Mutating a nanobody against holo-[acyl-carrier-protein] synthase

The target, bacterial holo-[acyl-carrier-protein] synthase: MMKQLGVDIVAVARIRTLGERYGERFLNRVYSASELSTCDRPDRWQCLAGRWAAKEAVIKLLPSRDLPTLREVEIAPGPEGAPIAVIRGTPWFNCSLSISHERDYAVAVAMVIQGEYGSMYESGDS

The starting nanobody, numbered sequentially along its chain: QVQLQESGGGLVQAGGSLRLSCAASGNRFSLYVMGWYRQAPGKEREFVAAIIGETRTYYADSVKGRFTISRDNAKNTVYLQMNSLKPEDTAVYYCASAPPIYWGQGTQVTVSS

In silico complex, binder last:
């Protein structure tokens, strides 16, 4: 059974410490170039911690077989800044995602939204 | 609620090109993620392409370099330019919008060898 709600919280200092200690190797292992570019701003570590939390929250919604890595879950900025989960290059249209952060912590919530027909991961047989 | 109407499908020889259009009704078109899926007989519907915002695009590996998705927010329309078509591209092509996901009725594309 697929879960319908996922949540994750991430300490910003954890992400900053890993980024400062391991640099590009850590960052490229977890984030796409697009995500790194999106977070190239004064609150970079909060932005990156938020995306880490979002990746984790999204993964919690998925069946336990063939789980994507954090790198394979891209958090794209959608219309009006709403984050969109993209899994292995495919946007997950039925996943609603919200990210919030403070100086010390980031949190993300992911929720499966039932549409009229078919999600990418819940499409029925033909 | 949004309503989607595809057009531009048809019969084309391998190596040819087609351009699909998807007209969307409803308000706030610019707030939707738009995409294309396809379904061949006896197969599951599969992702083809999506566009988030004006320039952020995603493609299935099987169509990268051959297909281009774009949108015209003034016309509430999304397009799929399909070049270098192959017989395996034969399918009903569906326009999709999200969130939540809504489907068009589909348009048949047939690529003959």
């Amino acid at each position: 059974m697929m879960k319908q709600l996922g949540v994750d919280i991430v300490a910003v200092a954890r992400i900053r410490t890993l980024g400062e200690r391991y640099g590009e190797r850590f960052l490229n292992r977890v984030y796409s170039a697009s995500e790194l570019s999106t977070c190239d701003r004064p609150d970079r570590w909060q932005c990156l911690a938020g995306r880490w939390a979002a990746k984790e929250a999204v993964i919690k919604l998925l069946p336990s077989r063939d789980l994507p890595t954090l790198r394979e879950v891209e958090i794209a900025p959608g219309p009006e800044g709403a984050p969109i989960a993209v899994i292995r290059g495919t946007p997950w249209f039925n996943c609603s995602l919200s990210i919030s952060h403070e100086r010390d912590y980031a949190v993300a919530v992911a929720m499966v939204i039932q549409g009229e027909y078919g999600s990418m991961y819940e499409s029925g047989d033909s | 609620q949004v309503q989607l109407q595809e057009s531009g499908g048809g019969l084309v020889q391998a190596g040819g090109s087609l351009r699909l259009s998807c007209a969307a009704s409803g308000n706030r078109f610019s707030l939707y993620v738009m995409g294309w899926y396809r379904q061949a007989p006896g197969k599951e519907r599969e992702f083809v392409a999506a566009i988030i915002g004006e320039t952020r695009t995603y493609y299935a590996d099987s169509v990268k370099g051959r297909f281009t998705i774009s949108r015209d927010n003034a016309k509430n329309t999304v397009y799929l330019q399909m070049n270098s078509l192959k017989p395996e591209d034969t399918a009903v092509y569906y326009c999709a919008s999200a969130p939540p996901i809504y489907w068009g009725q589909g348009t048949q594309v047939t690529v003959s060898s």

All structures and effects were computed rather than measured, each effect coming from a comparison of predicted interfaces.

The first mutant combined Y58V in CDR2 with A98M in CDR3. Tyr58 had hydrogen-bonded to the target's Glu74 and packed against its Val86 and Pro91, while Ala98 touched its Phe93. With both mutations, the target was predicted to find the nanobody a far looser partner, so the start remained the working design. No reliable pose emerged. Valine lacks tyrosine's reach and hydroxyl, but either mutation could have been responsible.

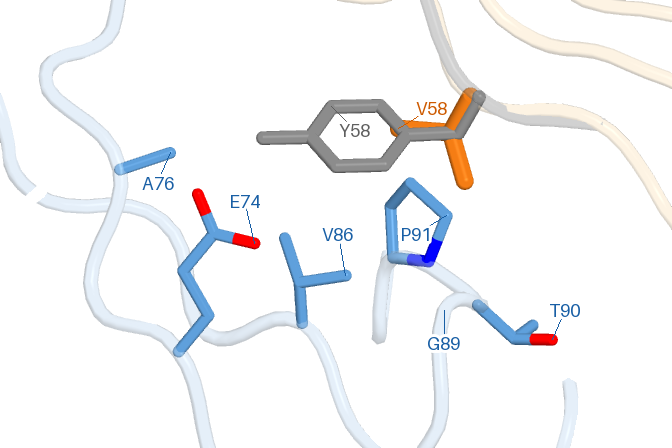
Y58V laid onto the starting pose, old side chain gray and new orange, with target residues including Glu74, Val86 and Pro91 in blue. In every panel, a dashed line is a polar contact in that particular model; a bond that most other predictions lack is treated as absent in the text.

Next came F29R in CDR1 and I101M in CDR3. Phe29 had no steady contact, and Ile101 lay against the target's Phe93 and Asn94. This mutant looked like a predicted improvement and became the working design. Arg29 grazed the target's Pro79 and Glu80, Met101 kept only Phe93, and the binder's Ala50 lost the target's Pro91. A positive charge near Glu80 may have helped, but the contacts did not clearly explain the gain.

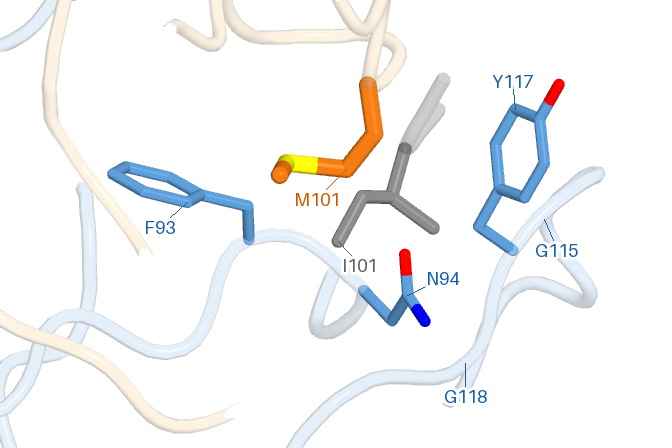
I101M near the target's Phe93, Asn94 and Tyr117.

Y32I in CDR1 was paired with Y59W in CDR2. Tyr32 had rested on the target's Gly78 and Pro79, and Tyr59 brushed its Gly89. Computed affinity fell far below that of the working design. With no dependable pose, it was unclear whether branched isoleucine or bulky tryptophan was the problem.

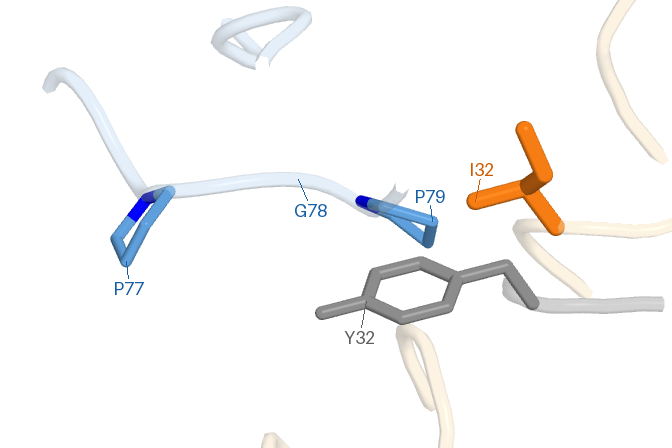
Y32I beside the target's Pro77, Gly78 and Pro79.

Y58T and Y59Q replaced two adjacent tyrosines. Tyr58 had engaged the target's Glu74, Val86 and Pro91, whereas Tyr59 scarcely reached its Gly89. Carrying both, the nanobody was predicted to be a much weaker binder, and they were dropped. It had no settled pose. Tyr58 had more contacts to lose, making it the likelier source of trouble.

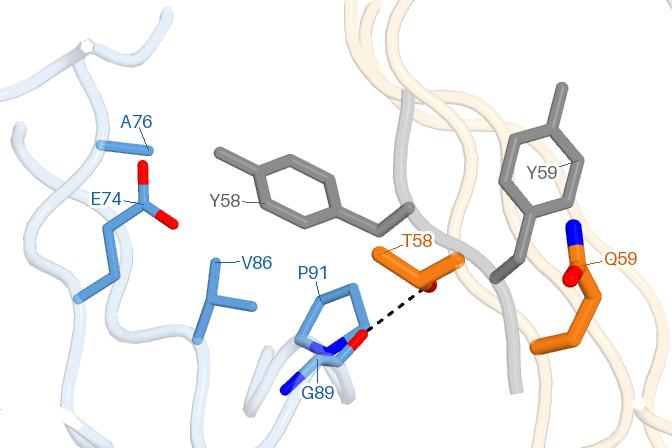
Y58T and Y59Q with the target's Glu74, Val86, Gly89 and Pro91.

Y58F and A98Y removed the hydroxyl that bonded to the target's Glu74 and enlarged the alanine on its Phe93. For predicted binding the pair was neutral, and it was not kept. Phe58 packed on the target's Glu74, Val86, Gly89 and Pro91, and Tyr98 hydrogen-bonded to the backbone of its Phe93. The binder's Arg56 lost the target's Thr38 and Pro77. Gains and losses may have cancelled.

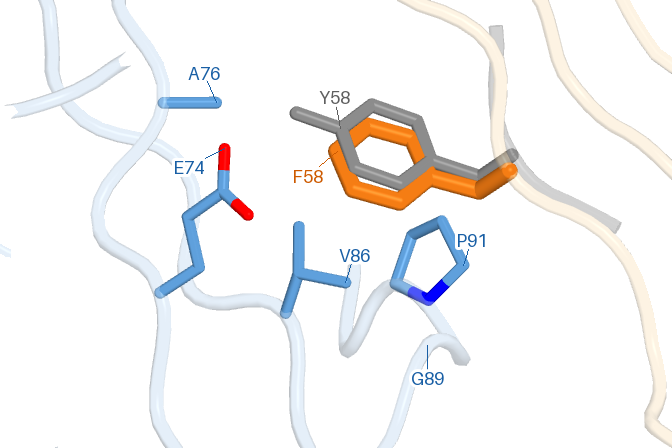
Y58F among the target's Glu74, Val86, Gly89 and Pro91.

Y58F was then combined with R29K, again removing the bond to the target's Glu74 and replacing the arginine that skimmed its Pro79 and Glu80. This binder was predicted to underperform the working design badly. No trustworthy pose was found. Lysine may have substituted poorly despite its charge, or Phe58 may have needed Tyr98 to compensate.

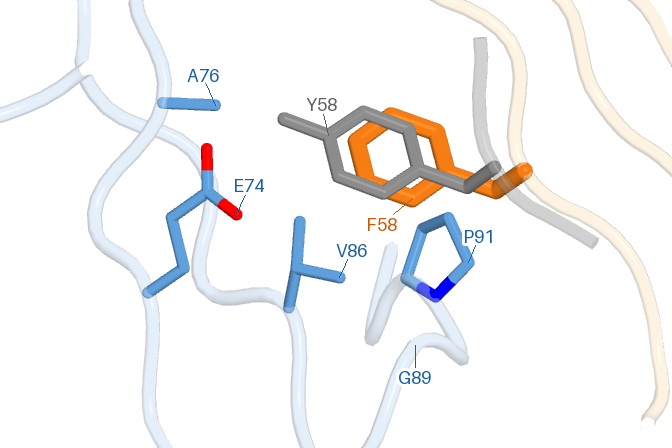
Y58F with the target's Glu74, Ala76, Val86 and Pro91.

Y32N and M101F altered the tyrosine on the target's Gly78 and Pro79 and the methionine on its Phe93. The target was expected to hold this mutant more loosely, and it was set aside. The pose shifted. Asn32 added hydrogen bonds to the target's backbone at Pro77 and Ala82, and Phe101 touched its Phe93, Asn94 and Glu116, while the binder's Tyr58 stopped packing on the target's Glu74. The added contacts did not account for the decline, though burying a polar amide can cost more than its bonds repay.

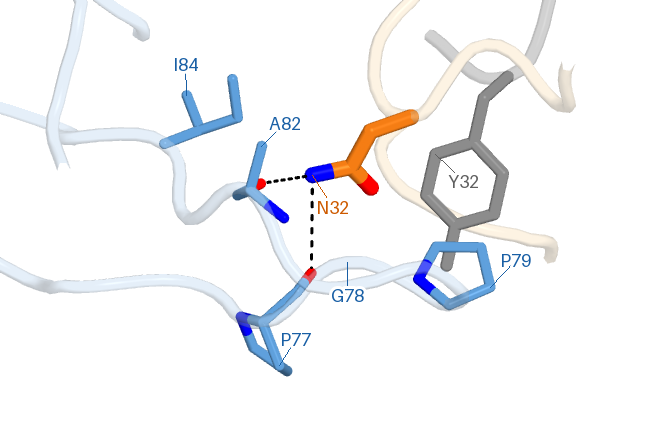
Y32N near the target's Pro77, Gly78, Pro79 and Ala82.

V33L lengthened a CDR1 side chain that, in the working design, touched only the target's Phe93. The mutant looked like an improvement in the prediction and became the new working design, retaining F29R and I101M. Leu33 reached the target's Ile84, Pro91 and Phe93. As the pose adjusted, the binder's Tyr37 gained Phe93 and its Ala50 gained both Pro91 and Phe93, although its Tyr58 lost packing against the target's Glu74. One extra carbon probably filled this hydrophobic patch better and seated the neighboring residues on it.

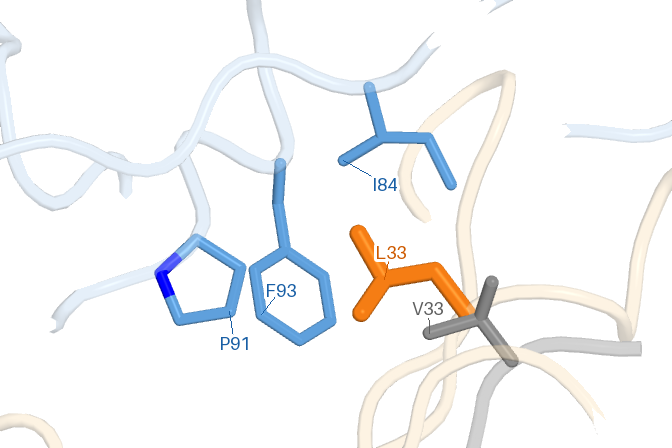
V33L with the target's Ile84, Pro91 and Phe93.

R56Y replaced a CDR2 arginine that hydrogen-bonded to the target's helical Ser34 and Thr38 and lay against its Pro77. In silico, affinity declined relative to the working design, so arginine stayed. The pose moved, and Tyr56 kept only the Pro77 contact. A rigid ring apparently could not stand in for a long, flexible side chain with several hydrogen-bond donors.

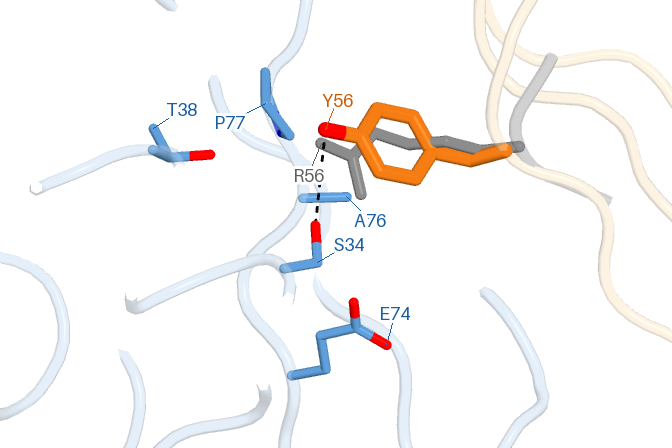
R56Y near the target's Ser34, Thr38 and Pro77.

R29W and L33F put aromatic rings into CDR1. Arg29 by now packed on the target's Pro79 and Glu80 and formed a salt bridge with the latter, while Leu33 sat on its Ile84, Pro91 and Phe93. Carrying the pair, the nanobody was predicted to bind far more weakly, and neither was retained. No convincing pose formed. Losing the charge, crowding the hydrophobic patch, or both could have been the cause.

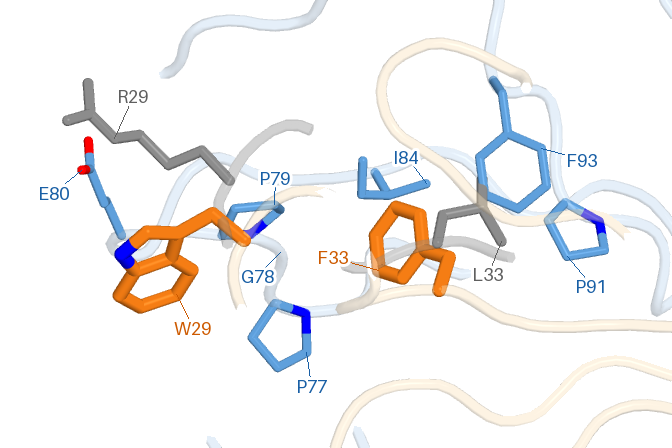
L33F and R29W with the target's Pro79, Glu80, Ile84, Pro91 and Phe93.

A96L enlarged a CDR3 alanine that touched the target's Phe93. For predicted binding it was detrimental, and alanine stayed. Leu96 still packed on Phe93 but found no new partner. The contacts did not explain the loss, though there may have been little room beside that ring.

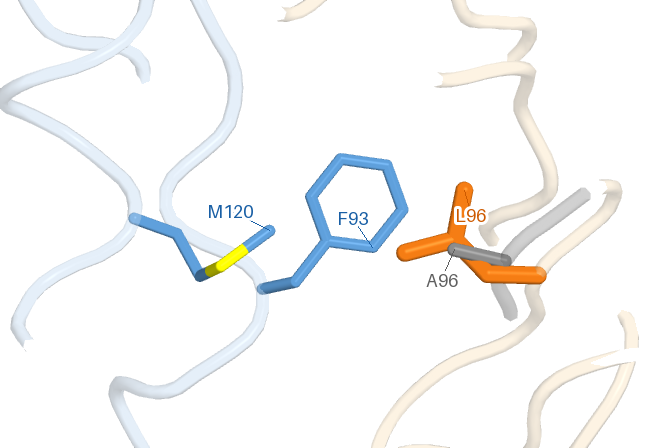
A96L near the target's Phe93 and Met120.

R56Q and A98Y changed the arginine bonded to the target's Ser34 and Thr38 and the alanine on its Phe93. This binder was computed to fall far short of the working design. In a shifted pose, Gln56 made only glancing contacts, and Tyr98 packed on Phe93 without its earlier backbone bond. The binder's Pro99 gained the target's Pro79, but its Leu33 and Ala50 lost the target's Pro91, and its Ala96 lost Phe93. Missing hydrogen bonds and a disturbed hydrophobic patch probably both contributed.

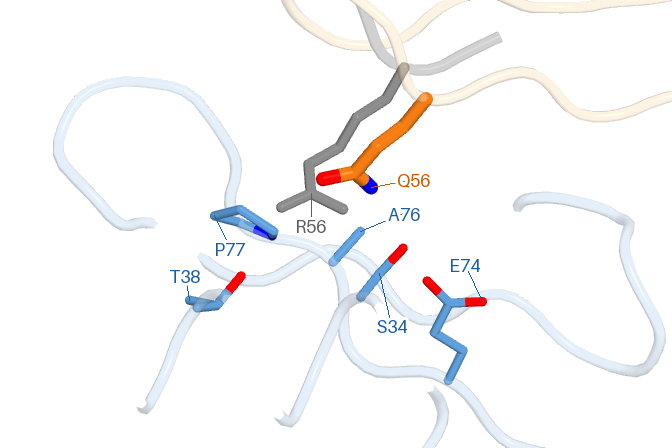
R56Q near the target's Ser34, Thr38, Glu74 and Pro77.

Y32F removed the hydroxyl from the ring lying on the target's Gly78 and Pro79. The target was predicted to find this an essentially unchanged partner, and the working design stood. Phe32 kept both contacts, although the binder's Arg56 lost its bond to the target's Thr38. The hydroxyl seemed dispensable.

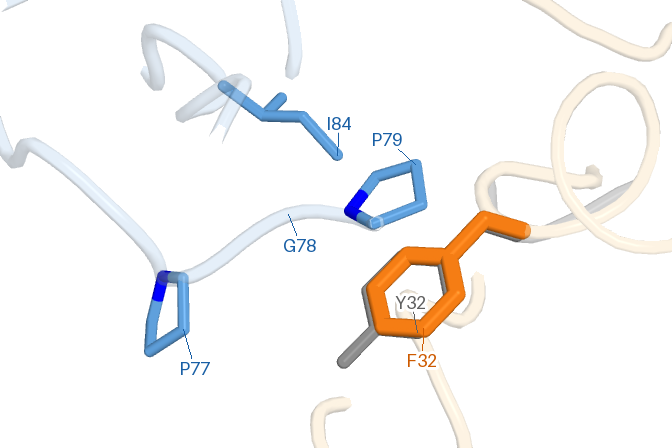
Y32F beside the target's Gly78 and Pro79.

Y32W offered a larger ring in place of the same tyrosine on the target's Gly78 and Pro79. In the prediction it looked like a wash, and it was not adopted. Trp32 preserved the packing and hydrogen-bonded to the backbone of the target's Pro77. The binder's Arg56 lost its bond to the target's Thr38 but gained a salt bridge with Glu74. This loop appeared to accept flat rings of different sizes.

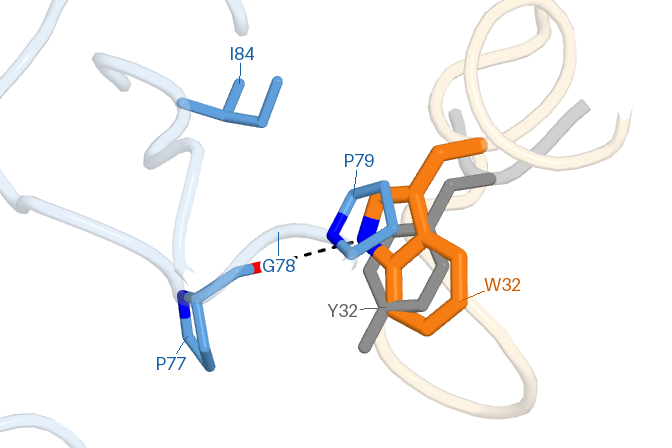
Y32W beside the target's Pro77, Gly78 and Pro79.

Y32K exchanged that tyrosine on the target's Gly78 and Pro79 for a flexible, charged chain. Modelled affinity dropped below that of the working design, so tyrosine remained. The pose shifted, with Lys32 touching the target's Pro79 and Ala82 but not Gly78. The binder's Arg45 gained the target's Met120, while its Arg56 and Tyr58 lost the target's Thr38 and Gly89, respectively. Glycine and proline offer a fairly flat surface, which lysine probably covered less well than a ring.

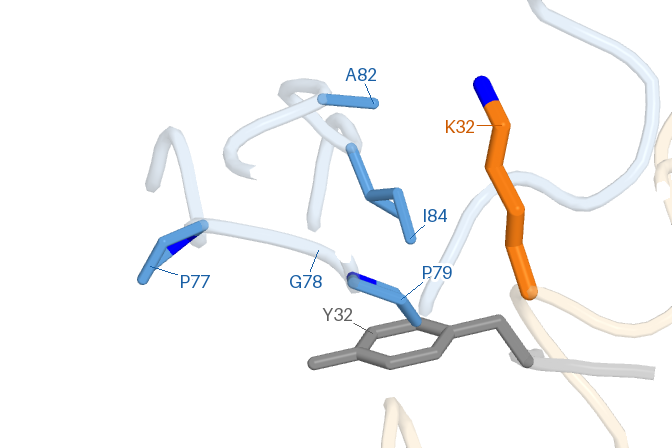
Y32K near the target's Gly78, Pro79 and Ala82.

R29L and Y58N replaced the arginine paired with the target's Glu80 and the tyrosine spanning its Glu74, Val86, Gly89 and Pro91. Carrying these, the nanobody was expected to bind much more weakly, and both were discarded. Leu29 touched Glu80 without a salt bridge. Asn58 bonded to the Gly89 backbone and kept Pro91, but lost Glu74 and Val86. The binder's Arg56 left the target's Ser34, Thr38 and Pro77 for a salt bridge with Glu74. Several anchors changed together, so their costs could not be separated.

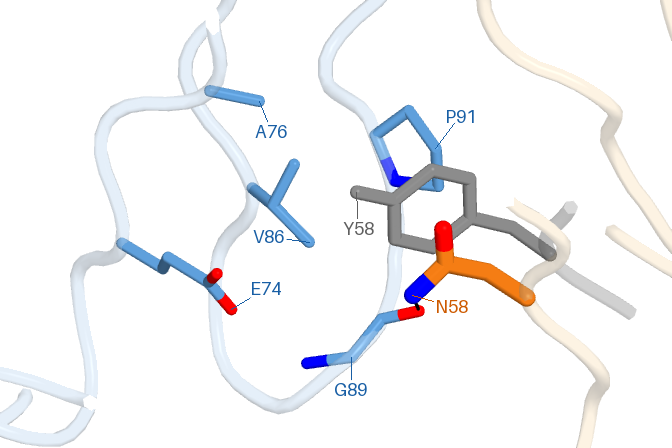
Y58N among the target's Glu74, Val86, Gly89 and Pro91.

Y32M and A96W replaced the tyrosine on the target's Gly78 and Pro79 and the alanine against its Phe93. The pair was predicted to be severely detrimental to binding and was not kept. No credible pose remained. Both a missing ring at 32 and excess bulk at 96 fitted the earlier single mutants as possible causes.

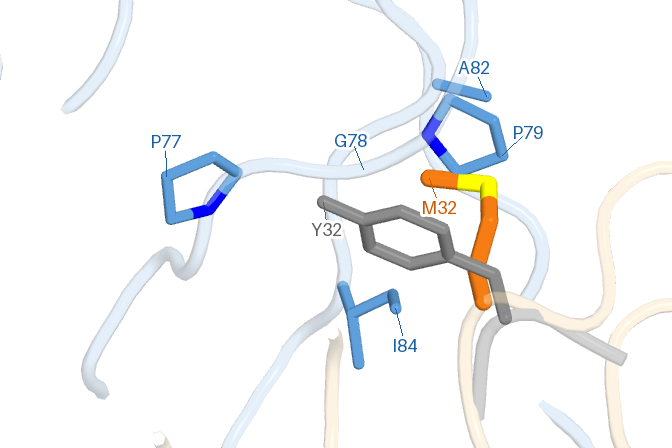
Y32M laid onto the working design's pose, near the target's Gly78, Pro79 and Ala82.

The best design overall carried F29R, V33L and I101M. It had a confidently modelled interface and was predicted to bind far better than the start.

Its sequence: QVQLQESGGGLVQAGGSLRLSCAASGNRRSLYLMGWYRQAPGKEREFVAAIIGETRTYYADSVKGRFTISRDNAKNTVYLQMNSLKPEDTAVYYCASAPPMYWGQGTQVTVSS

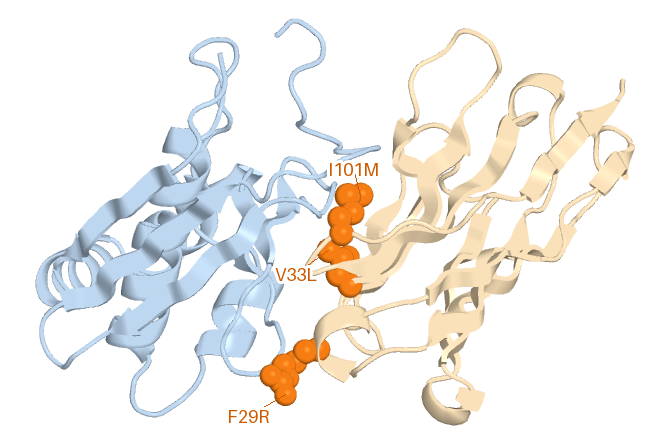
The final complex, target pale blue and binder pale orange, with side chains that differ from the start as orange spheres.

The predictions favored a binder that closely covered the target's hydrophobic Ile84, Pro91 and Phe93. Leucine at binder position 33 was the one improvement isolated by a single mutation. Around it, the binder's Tyr37, Ala50, Ala96, Ala98 and Met101 shared Phe93, and its Phe47 and Ile52 helped cover Pro91. The target's Gly78 and Pro79 favored an aromatic ring at binder position 32, with tyrosine, phenylalanine and tryptophan about equal.

Around this core, the predictions favored arginine at binder position 56 for the target's Ser34 and Thr38, and tyrosine at 58 for its Glu74, Val86 and Pro91, with phenylalanine tolerated only alongside A98Y. The binder's Arg29 suited the target's Glu80, although its benefit was never separated from that of Met101. The changes to avoid were added bulk at binder position 96, non-aromatic residues at 32, replacement of Arg56 and short side chains at 58, though much of that evidence came from paired mutations.